Client: The target is a phage tail assembly chaperone-like domain-containing protein from Sphaerotilaceae.

Its sequence, possibly a single domain: MSMGKWSFCDAGGVFTGAMYSGPEDLLEINTPAGCAAIPGDHDHLRVRVDLETGAVVPYRPPPPADDDWQTWAWDETAELWVSVPTLAAIAATVRSERDRRMAGADWVTLRAMRRGEPVPTEWAAYLQALADVPAQPGFPFEVTWPVEPA

My starting antibody Fv, numbered sequentially along each chain: VH: QVQLVQSGAEVKKPGASVKVSCKASGYSLFFFDVHWVRQAPGQGLEWMGTIYPILDIANYAQKFQGRVSMTRDTSTSTVYMELSSLRYEDTAVYYCARDLRPYNARSRGKYKTAFYYWGQGTLVTVSS VL: QSVLTQPASVSGSPGQSITISCTGTSSDVGYSDGMSWYQQHPGKAPKLMIYEDDKRASGVSSRFSGSKSGNTASLTISGLQAEDEADYYCFSIAIDNILVFGGGTKLTVL

The predicted pose of the binder on its target:
Amino acid sequence: MSMGKWSFCDAGGVFTGAMYSGPEDLLEINTPAGCAAIPGDHDHLRVRVDLETGAVVPYRPPPPADDDWQTWAWDETAELWVSVPTLAAIAATVRSERDRRMAGADWVTLRAMRRGEPVPTEWAAYLQALADVPAQPGFPFEVTWPVEPA
Amino acid sequence: QVQLVQSGAEVKKPGASVKVSCKASGYSLFFFDVHWVRQAPGQGLEWMGTIYPILDIANYAQKFQGRVSMTRDTSTSTVYMELSSLRYEDTAVYYCARDLRPYNARSRGKYKTAFYYWGQGTLVTVSS
Amino acid sequence: QSVLTQPASVSGSPGQSITISCTGTSSDVGYSDGMSWYQQHPGKAPKLMIYEDDKRASGVSSRFSGSKSGNTASLTISGLQAEDEADYYCFSIAIDNILVFGGGTKLTVL
């Protein structure tokens, strides 16, 4: 029984990332519909089949689609697409951290409520400074985080 | 070309502090997390912590809580790791390594962290 | 800090295939969306070999392959060569963004 490795490409010569390792006589049943089986372990991130020659040639996959949260840049050394956060994504990240810090101080408000007391002045100022983080001149790139009261 | 260049070797006495720098070039430091990993002689790799430059905050391994501080200076494209109250067992090579993928708040809960880019390492020797 | 379990050493002859295991828990290996593997020769920084469980880093030979099933990740090296003699570390993200290396495996090529 002849054992081997095969990588699958679509009709355009683009490897899918799927492969089969095993007996050659089971290759056909293990070949996905619409795919060709190419002998060898071919890295779908870096190569494709040239439809004119049948040779395995270098290939840079197209970038994933941009969206409101990221664009894509090619890393020449690592040979992959790396996401680059948009301004909206950076702003959301900073707001999410601000919200986490505000939630971490909820106990102060709850304790004051249960005791019938006002929120201590230094904690109220801290919470207001957190709420005002998006209003800082450097937001979202240069943020000064308020310091939690002792 | 992405490069991480670390400060030179240091010899320190027990109880002192050491501050290792890691200067990044070829990319924007702001977008990528940097990890600090150390390796004592004859030992394995040990994660110490991660600095998140986008937020200017860090997450430290419990073992180093209270002794380690990780900071960044985006204007010089440099991150720092400071380890205080040094002990003989802190003798190690200290590496900075950049996360392969940028920080993304929308991927919260499961990271695909890998380290393609490493600094050359900084030997810190703690001896009397 | 927890350490993922790897065999301390593995050996093989040139041309053979070997597999290095990395066993953790549902809080790390079973939780992680992307195991990675590092090769380290003496006196050098670690080199990324496999990321996201089974993707080869740029320039890594197809002799290296990664897989994961449940709480165990595996690195397989086929067609062993003398230069494969090195230390190998698995790596996982764990719950609460804790990062964990395996204890390391010394591969000896006989």
């Amino acid at each position: 029984m002849s054992m081997g490795k095969w990588s699958f490409c679509d009709a355009g010569g683009v490897f899918t990332g799927a492969m089969y390792s095993g007996p050659e006589d089971l290759l056909e049943i293990n070949t996905p519909a619409g795919c060709a089986a190419i002998p060898g372990d071919h890295d779908h991130l870096r190569v494709r089949v040239d439809l004119e020659t049948g040779a395995v040639v270098p290939y840079r996959p197209p970038p994933p689609a941009d969206d409101d949260w990221q664009t894509w840049a090619w890393d020449e050394t690592a040979e992959l697409w790396v996401s680059v956060p948009t301004l909206a994504a950076i702003a959301a990240t900073v707001r999410s951290e601000r919200d986490r810090r505000m939630a971490g101080a909820d106990w102060v408000t709850l304790r004051a409520m249960r005791r019938g007391e006002p929120v201590p002045t230094e904690w109220a100022a801290y919470l207001q400074a957190l709420a005002d983080v998006p209003a800082q001149p450097g937001f979202p790139f240069e943020v000064t985080w308020p310091v939690e009261p002792a | 070309q992405v490069q991480l260049v670390q400060s030179g070797a240091e010899v320190k006495k027990p109880g002192a502090s050491v501050k290792v720098s890691c200067k990044a070039s070829g990319y924007s430091l702001f977008f990528f997390d940097v990890h600090w990993v150390r390796q004592a002689p004859g030992q394995g790799l040990e994660w110490m912590g991660t600095i998140y430059p986008i937020l200017d905050i860090a997450n430290y391994a419990q073992k180093f809580q209270g002794r380690v501080s990780m900071t960044r200076d985006t204007s010089t494209s440099t991150v720092y790791m400071e380890l205080s109250s040094l002990r003989y067992e802190d003798t190690a090579v200290y590496y900075c390594a950049r996360d392969l993928r940028p920080y993304n708040a929308r991927s919260r809960g499961k990271y695909k962290t890998a380290f393609y880019y490493w600094g050359q390492g900084t030997l810190v020797t703690v001896s009397s | 800090q927890s350490v993922l379990t790897q065999p301390a050493s593995v050996s093989g002859s040139p041309g053979q295939s070997i597999t290095i295991s990395c066993t953790g828990t549902s809080s790390d290996v079973g939780y992680s969306d992307g195991m990675s593997w590092y090769q380290q020769h003496p006196g050098k920084a670690p080199k990324l070999m496999i990321y996201e469980d089974d993707k080869r880093a740029s320039g890594v030979s197809s002799r290296f392959s990664g897989s994961k099933s449940g709480n165990t990740a595996s690195l397989t090296i086929s067609g062993l060569q003398a230069e494969d003699e090195a230390d190998y570390y698995c790596f996982s993200i764990a719950i609460d963004n804790i990062l964990v290396f395996g204890g390391g495996t010394k591969l000896t090529v006989l």

Consultant: Every structure and binding effect here is inferred by computation, not observed.

Client: Is the variant with heavy F30S/L55F and light Y51I/R56K a stronger or weaker binder than the starting baseline?

Consultant: Much weaker, by prediction. In the baseline, heavy F30 rests on target I90 and F141, heavy L55 on target T93, V94 and E97, and light Y51 on target L80. Light R56 forms a salt bridge with target D41. The variant has no reliable pose, so what survives is unclear.

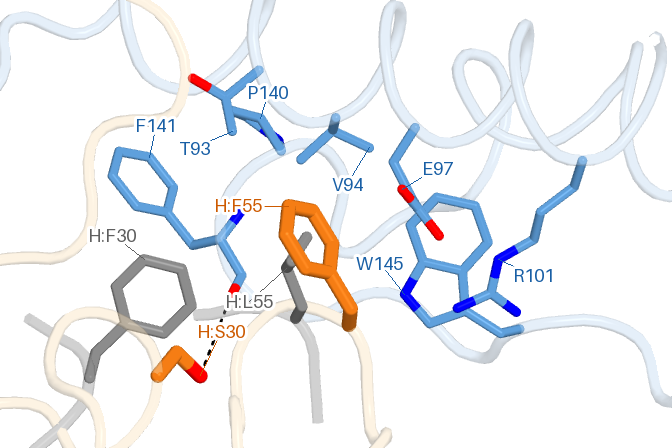
Heavy L55F/F30S near target T93, V94, E97 and F141, with old side chains gray, new ones orange and target residues blue. Here and below, any dashes link polar atoms that lie close in one sampled model; a bond that most other predictions lack is treated as absent in the text.

Client: What do heavy R106P/Y117L and light Y51F/S58Y do to affinity?

Consultant: They lower predicted affinity sharply, and the model cannot place the variant confidently. Heavy R106 normally lies against target W69. Heavy Y117 hydrogen-bonds to target D75, and light S58 to target E79 and the T77 backbone. Leucine cannot make such a bond, and tyrosine may be too bulky to replace serine.

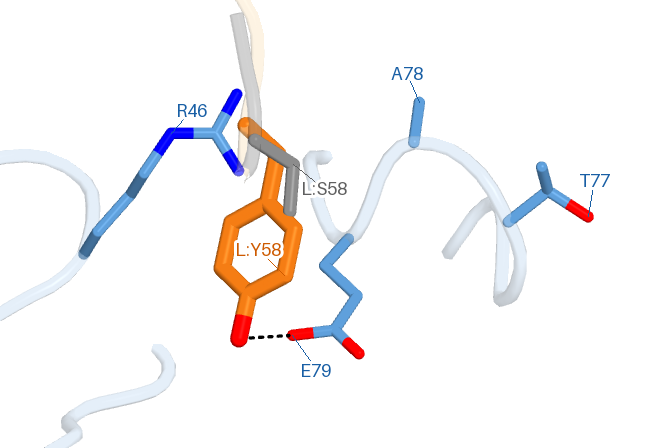
Light S58Y beside target T77, A78 and E79.

Client: Would heavy N104Y with light A57Q help or hurt?

Consultant: Hurt considerably, in the prediction. Heavy 104 goes from no stable contact to grazing target T93, while light 57 brushes target A78 as well as R46. Meanwhile heavy F31 loses target I90, and light S58 loses its bond to the target T77 backbone. The larger side chains may disturb their neighbors.

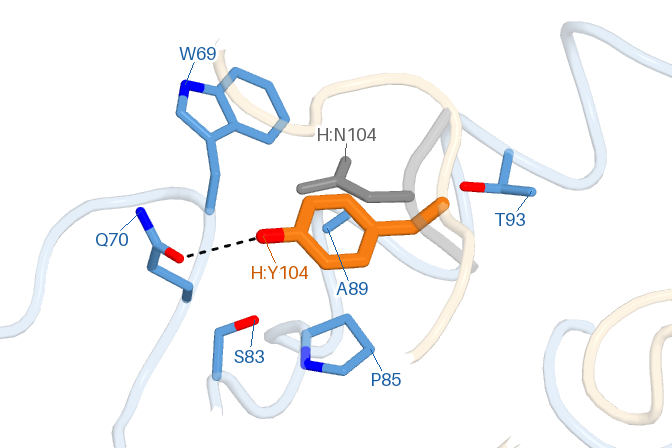
Heavy N104Y with target W69, P85 and T93.

Client: Would I regret ordering heavy F31W/I54M?

Consultant: Probably; predicted binding gets worse. Yet heavy W31, in CDR-H1, adds target F141 to the P85 and I90 contacts. Heavy M54, in CDR-H2, settles against target I90 and T93, which isoleucine only skims. The contacts don't explain the decline.

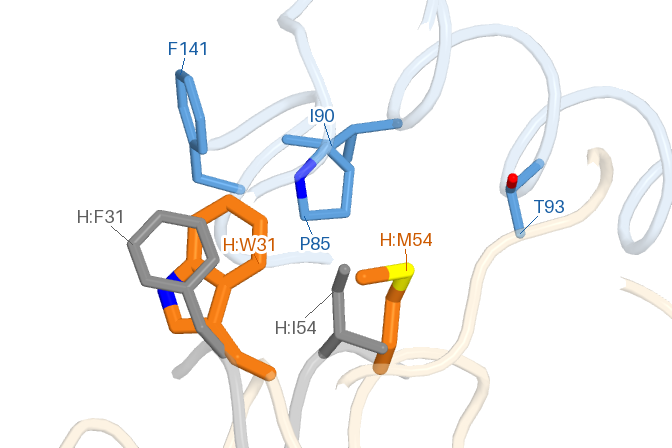
Heavy F31W/I54M among target P85, I90, T93 and F141.

Client: Is it correct that heavy I54L/Y116F outperforms the baseline?

Consultant: Correct, as modelled, and it becomes the baseline. Heavy L54 packs against target I90, T93, V94 and F141, so leucine's shape may suit this largely hydrophobic patch. Heavy F116 stays on target T77 and A78 without tyrosine's hydrogen bond. The pair wins even though heavy F30, F32 and L100 lose target I90, V82 and L80, respectively. Neither mutation is tested alone.

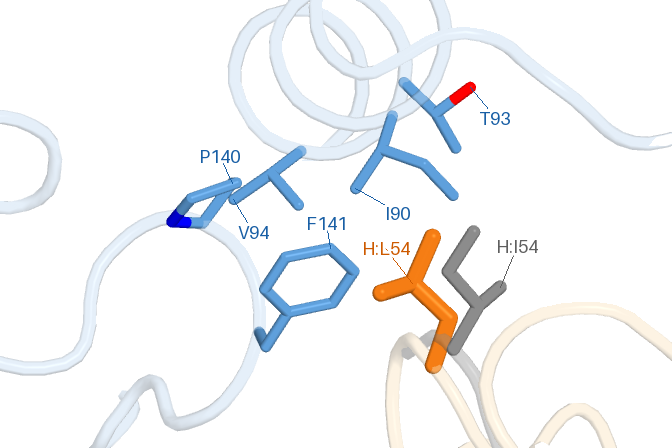
Heavy I54L facing target I90, T93, V94 and F141.

Client: What would you expect from heavy I57E/Y103F/K110H/Y117M?

Consultant: Probably far weaker binding, with no dependable pose. Heavy I57 sits at the edge of target E97, which could repel a glutamate, and methionine gives up heavy Y117's bond to target D75. Phenylalanine could preserve heavy Y103's packing on target P64 and W72, while heavy K110 has no lasting contact to lose.

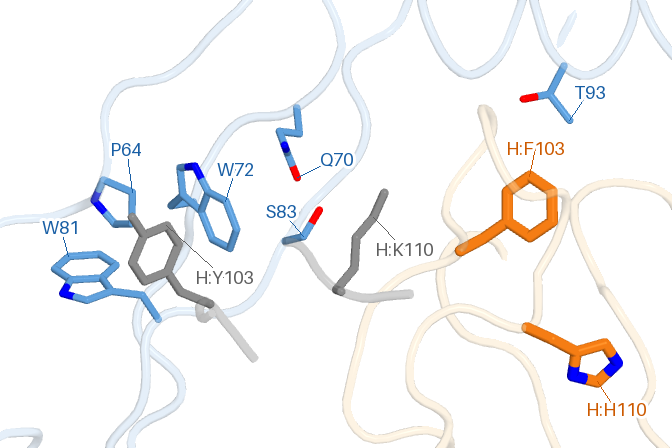
Heavy Y103F/K110H overlaid on the baseline pose, with target P64, W72 and W81.

Client: Is heavy F30I/P102I stronger or weaker than the baseline?

Consultant: Weaker, as computed. Heavy 30 keeps target F141. Heavy 102, in CDR-H3, trades light touches on target W72, L80, W81 and V82 for packing on L80, and heavy F32 regains target V82. No lost packing explains this, though proline may help hold the loop's shape.

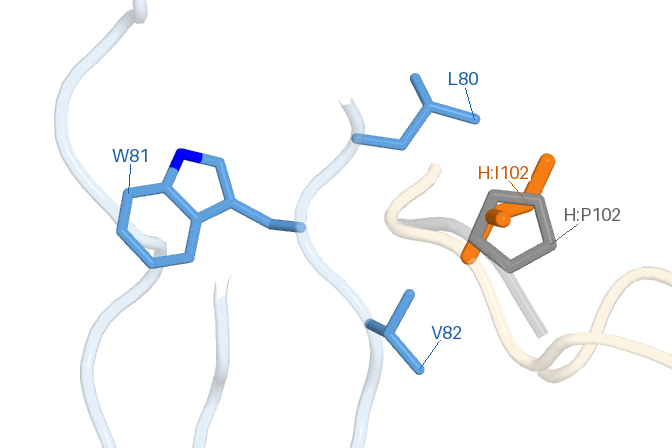
Heavy P102I near target L80, W81 and V82.

Client: What does heavy L55I/R101N do to affinity?

Consultant: It lowers it, by prediction. Heavy I55 exchanges target V94 for W145 and gains a backbone hydrogen bond to target R101. Heavy N101 loses arginine's bonds to the target S83 backbone. Heavy F32 and P102 gain packing, but heavy F31 leaves target V84, and heavy Y103 leaves target P64 and W72. In this setting, the losses may outweigh the gains.

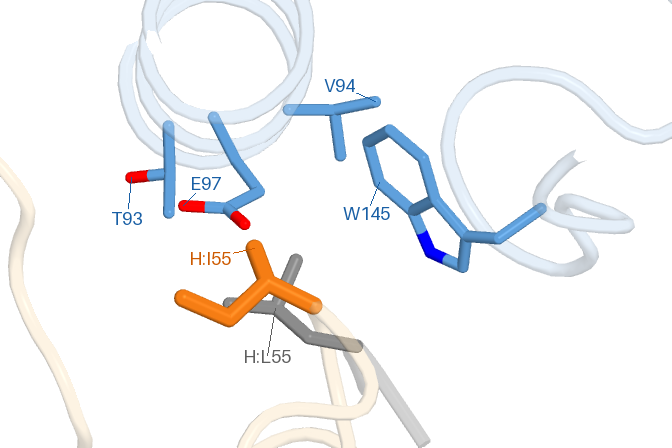
Heavy L55I with target T93, V94, E97 and W145.

Client: Would heavy F31V/R101K/Y117Q with light Y51F help or hurt?

Consultant: Hurt, the model suggests. The smaller heavy V31 loses target V84, P85, I90 and F141. Heavy K101 and Q117 drop the hydrogen bonds to target S83 and D75, respectively, while light F51 keeps target L80. Heavy R98 gains a salt bridge to target D75, apparently too little compensation.

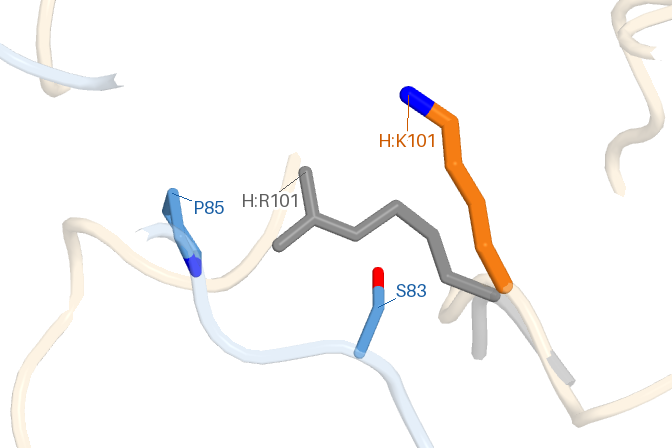
Heavy R101K near target S83 and P85.

Client: Would I regret ordering heavy L54A/Y117Q with light Y51I/S58Q?

Consultant: Probably; computed binding is far worse, and the pose is unresolved. Alanine is likely too small for heavy L54's hydrophobic patch. The other mutations put the contacts with target D75, L80 and E79 at risk.

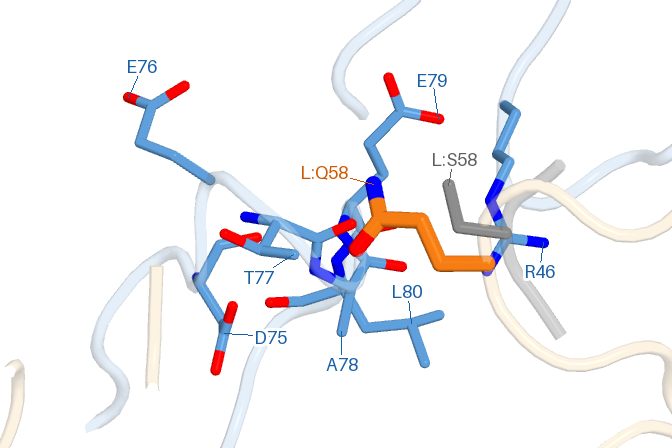
Light S58Q overlaid on the baseline pose, beside target T77, A78 and E79.

Client: Is it correct that heavy R98N/L100D/R108K/Y117F outperforms the baseline?

Consultant: No, it is predicted to underperform badly, without a trustworthy pose. Aspartate puts a charge where heavy L100 meets nonpolar target A78 and V82. Target D75 stands to lose both heavy Y117's hydroxyl and the nearby charge of heavy R98. Heavy R108 has no regular partner.

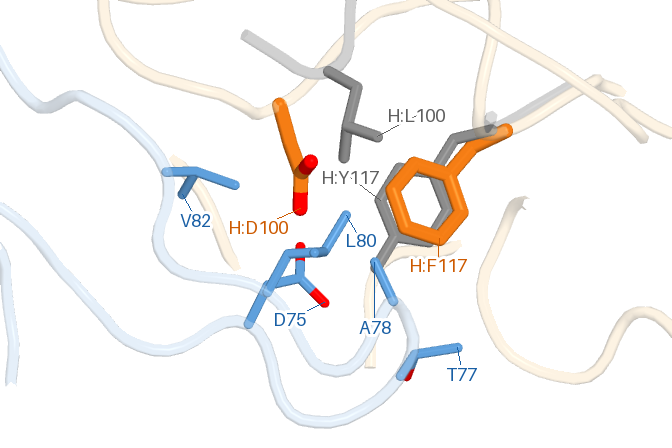
Heavy Y117F/L100D overlaid on the baseline pose, with target D75, T77, A78 and V82.

Client: What would you expect heavy F30I/L55I/I57R/R101N to do to binding?

Consultant: Probably strengthen it, so this becomes the baseline. The pose shifts, and heavy R57 forms a salt bridge with target E97, which isoleucine only brushes, despite lying near the positive target R100. Heavy I55 packs on target E97 and W145, and the heavy I55 and D56 backbones bond to target R101. Heavy I30 keeps target F141, while heavy N101 again lets go of target S83.

Only heavy I57R is absent from earlier losing variants, which makes the salt bridge a plausible cause, but the mutations may depend on one another.

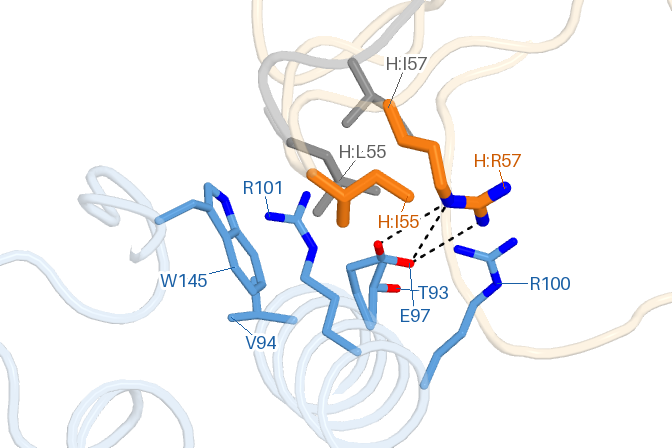
Heavy L55I/I57R near target E97, R100, R101 and W145.

Client: Is heavy F31N/S107D stronger or weaker than this baseline?

Consultant: Far weaker in the model, with no convincing pose. Polar asparagine seems a poor substitute for heavy F31's ring against target I90 and F141. Heavy S107 has no consistent contact, though the added charge could also matter.

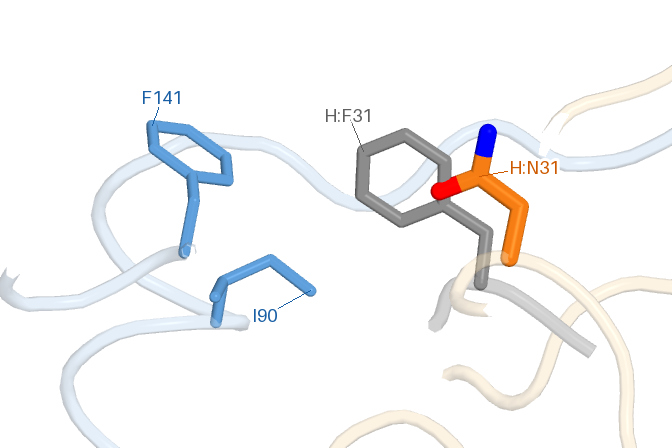
Heavy F31N overlaid on the baseline pose, facing target I90 and F141.

Client: What does heavy F31N/L54V/Y103Q/R108K do to affinity?

Consultant: It greatly lowers predicted affinity, and the pose is uncertain. Besides losing heavy F31's ring, it shortens heavy L54 against target I90, T93 and V94, and replaces heavy Y103, now resting on target T93. Thinner packing is a likely reason, since heavy R108 makes no steady contact.

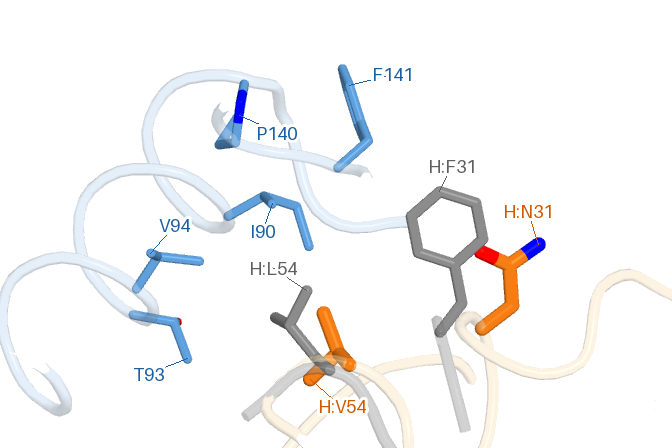
Heavy L54V/F31N overlaid on the baseline pose, with target I90, T93, V94 and F141.

Client: Which design is best overall?

Consultant: The one carrying heavy F30I/I54L/L55I/I57R/R101N/Y116F, with the light chain unchanged. It has a confidently modelled interface and is predicted to bind far better than the start.

Its sequence: VH: QVQLVQSGAEVKKPGASVKVSCKASGYSLIFFDVHWVRQAPGQGLEWMGTIYPLIDRANYAQKFQGRVSMTRDTSTSTVYMELSSLRYEDTAVYYCARDLNPYNARSRGKYKTAFFYWGQGTLVTVSS VL: QSVLTQPASVSGSPGQSITISCTGTSSDVGYSDGMSWYQQHPGKAPKLMIYEDDKRASGVSSRFSGSKSGNTASLTISGLQAEDEADYYCFSIAIDNILVFGGGTKLTVL

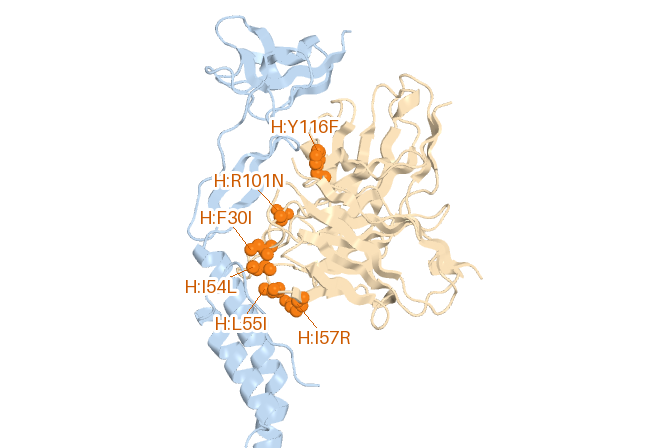
The final complex, target pale blue and binder pale orange, with side chains changed from the start as orange spheres.

Client: What does this target want from a binder?

Consultant: The predictions favor hydrophobic cover for target I90, V94 and F141, from phenylalanine at heavy 31, leucine at heavy 54 and a nonpolar heavy 30. Target E97 appears to suit arginine at heavy 57, with heavy I55 alongside on target W145.

Elsewhere, they favor heavy L100 and light Y51 on target L80, heavy P102 on target S83 and P85, and heavy F116 on target T77 and A78. The polar partners to keep are heavy Y117 for target D75, light R56 for target D41, and light S58 for target E79.

They disfavor small or polar replacements at heavy 31, shortening heavy 54, acids at heavy 57 or 100, replacing heavy Y117 and enlarging light 58. All of that comes from combined mutations, so each individual preference remains an inference.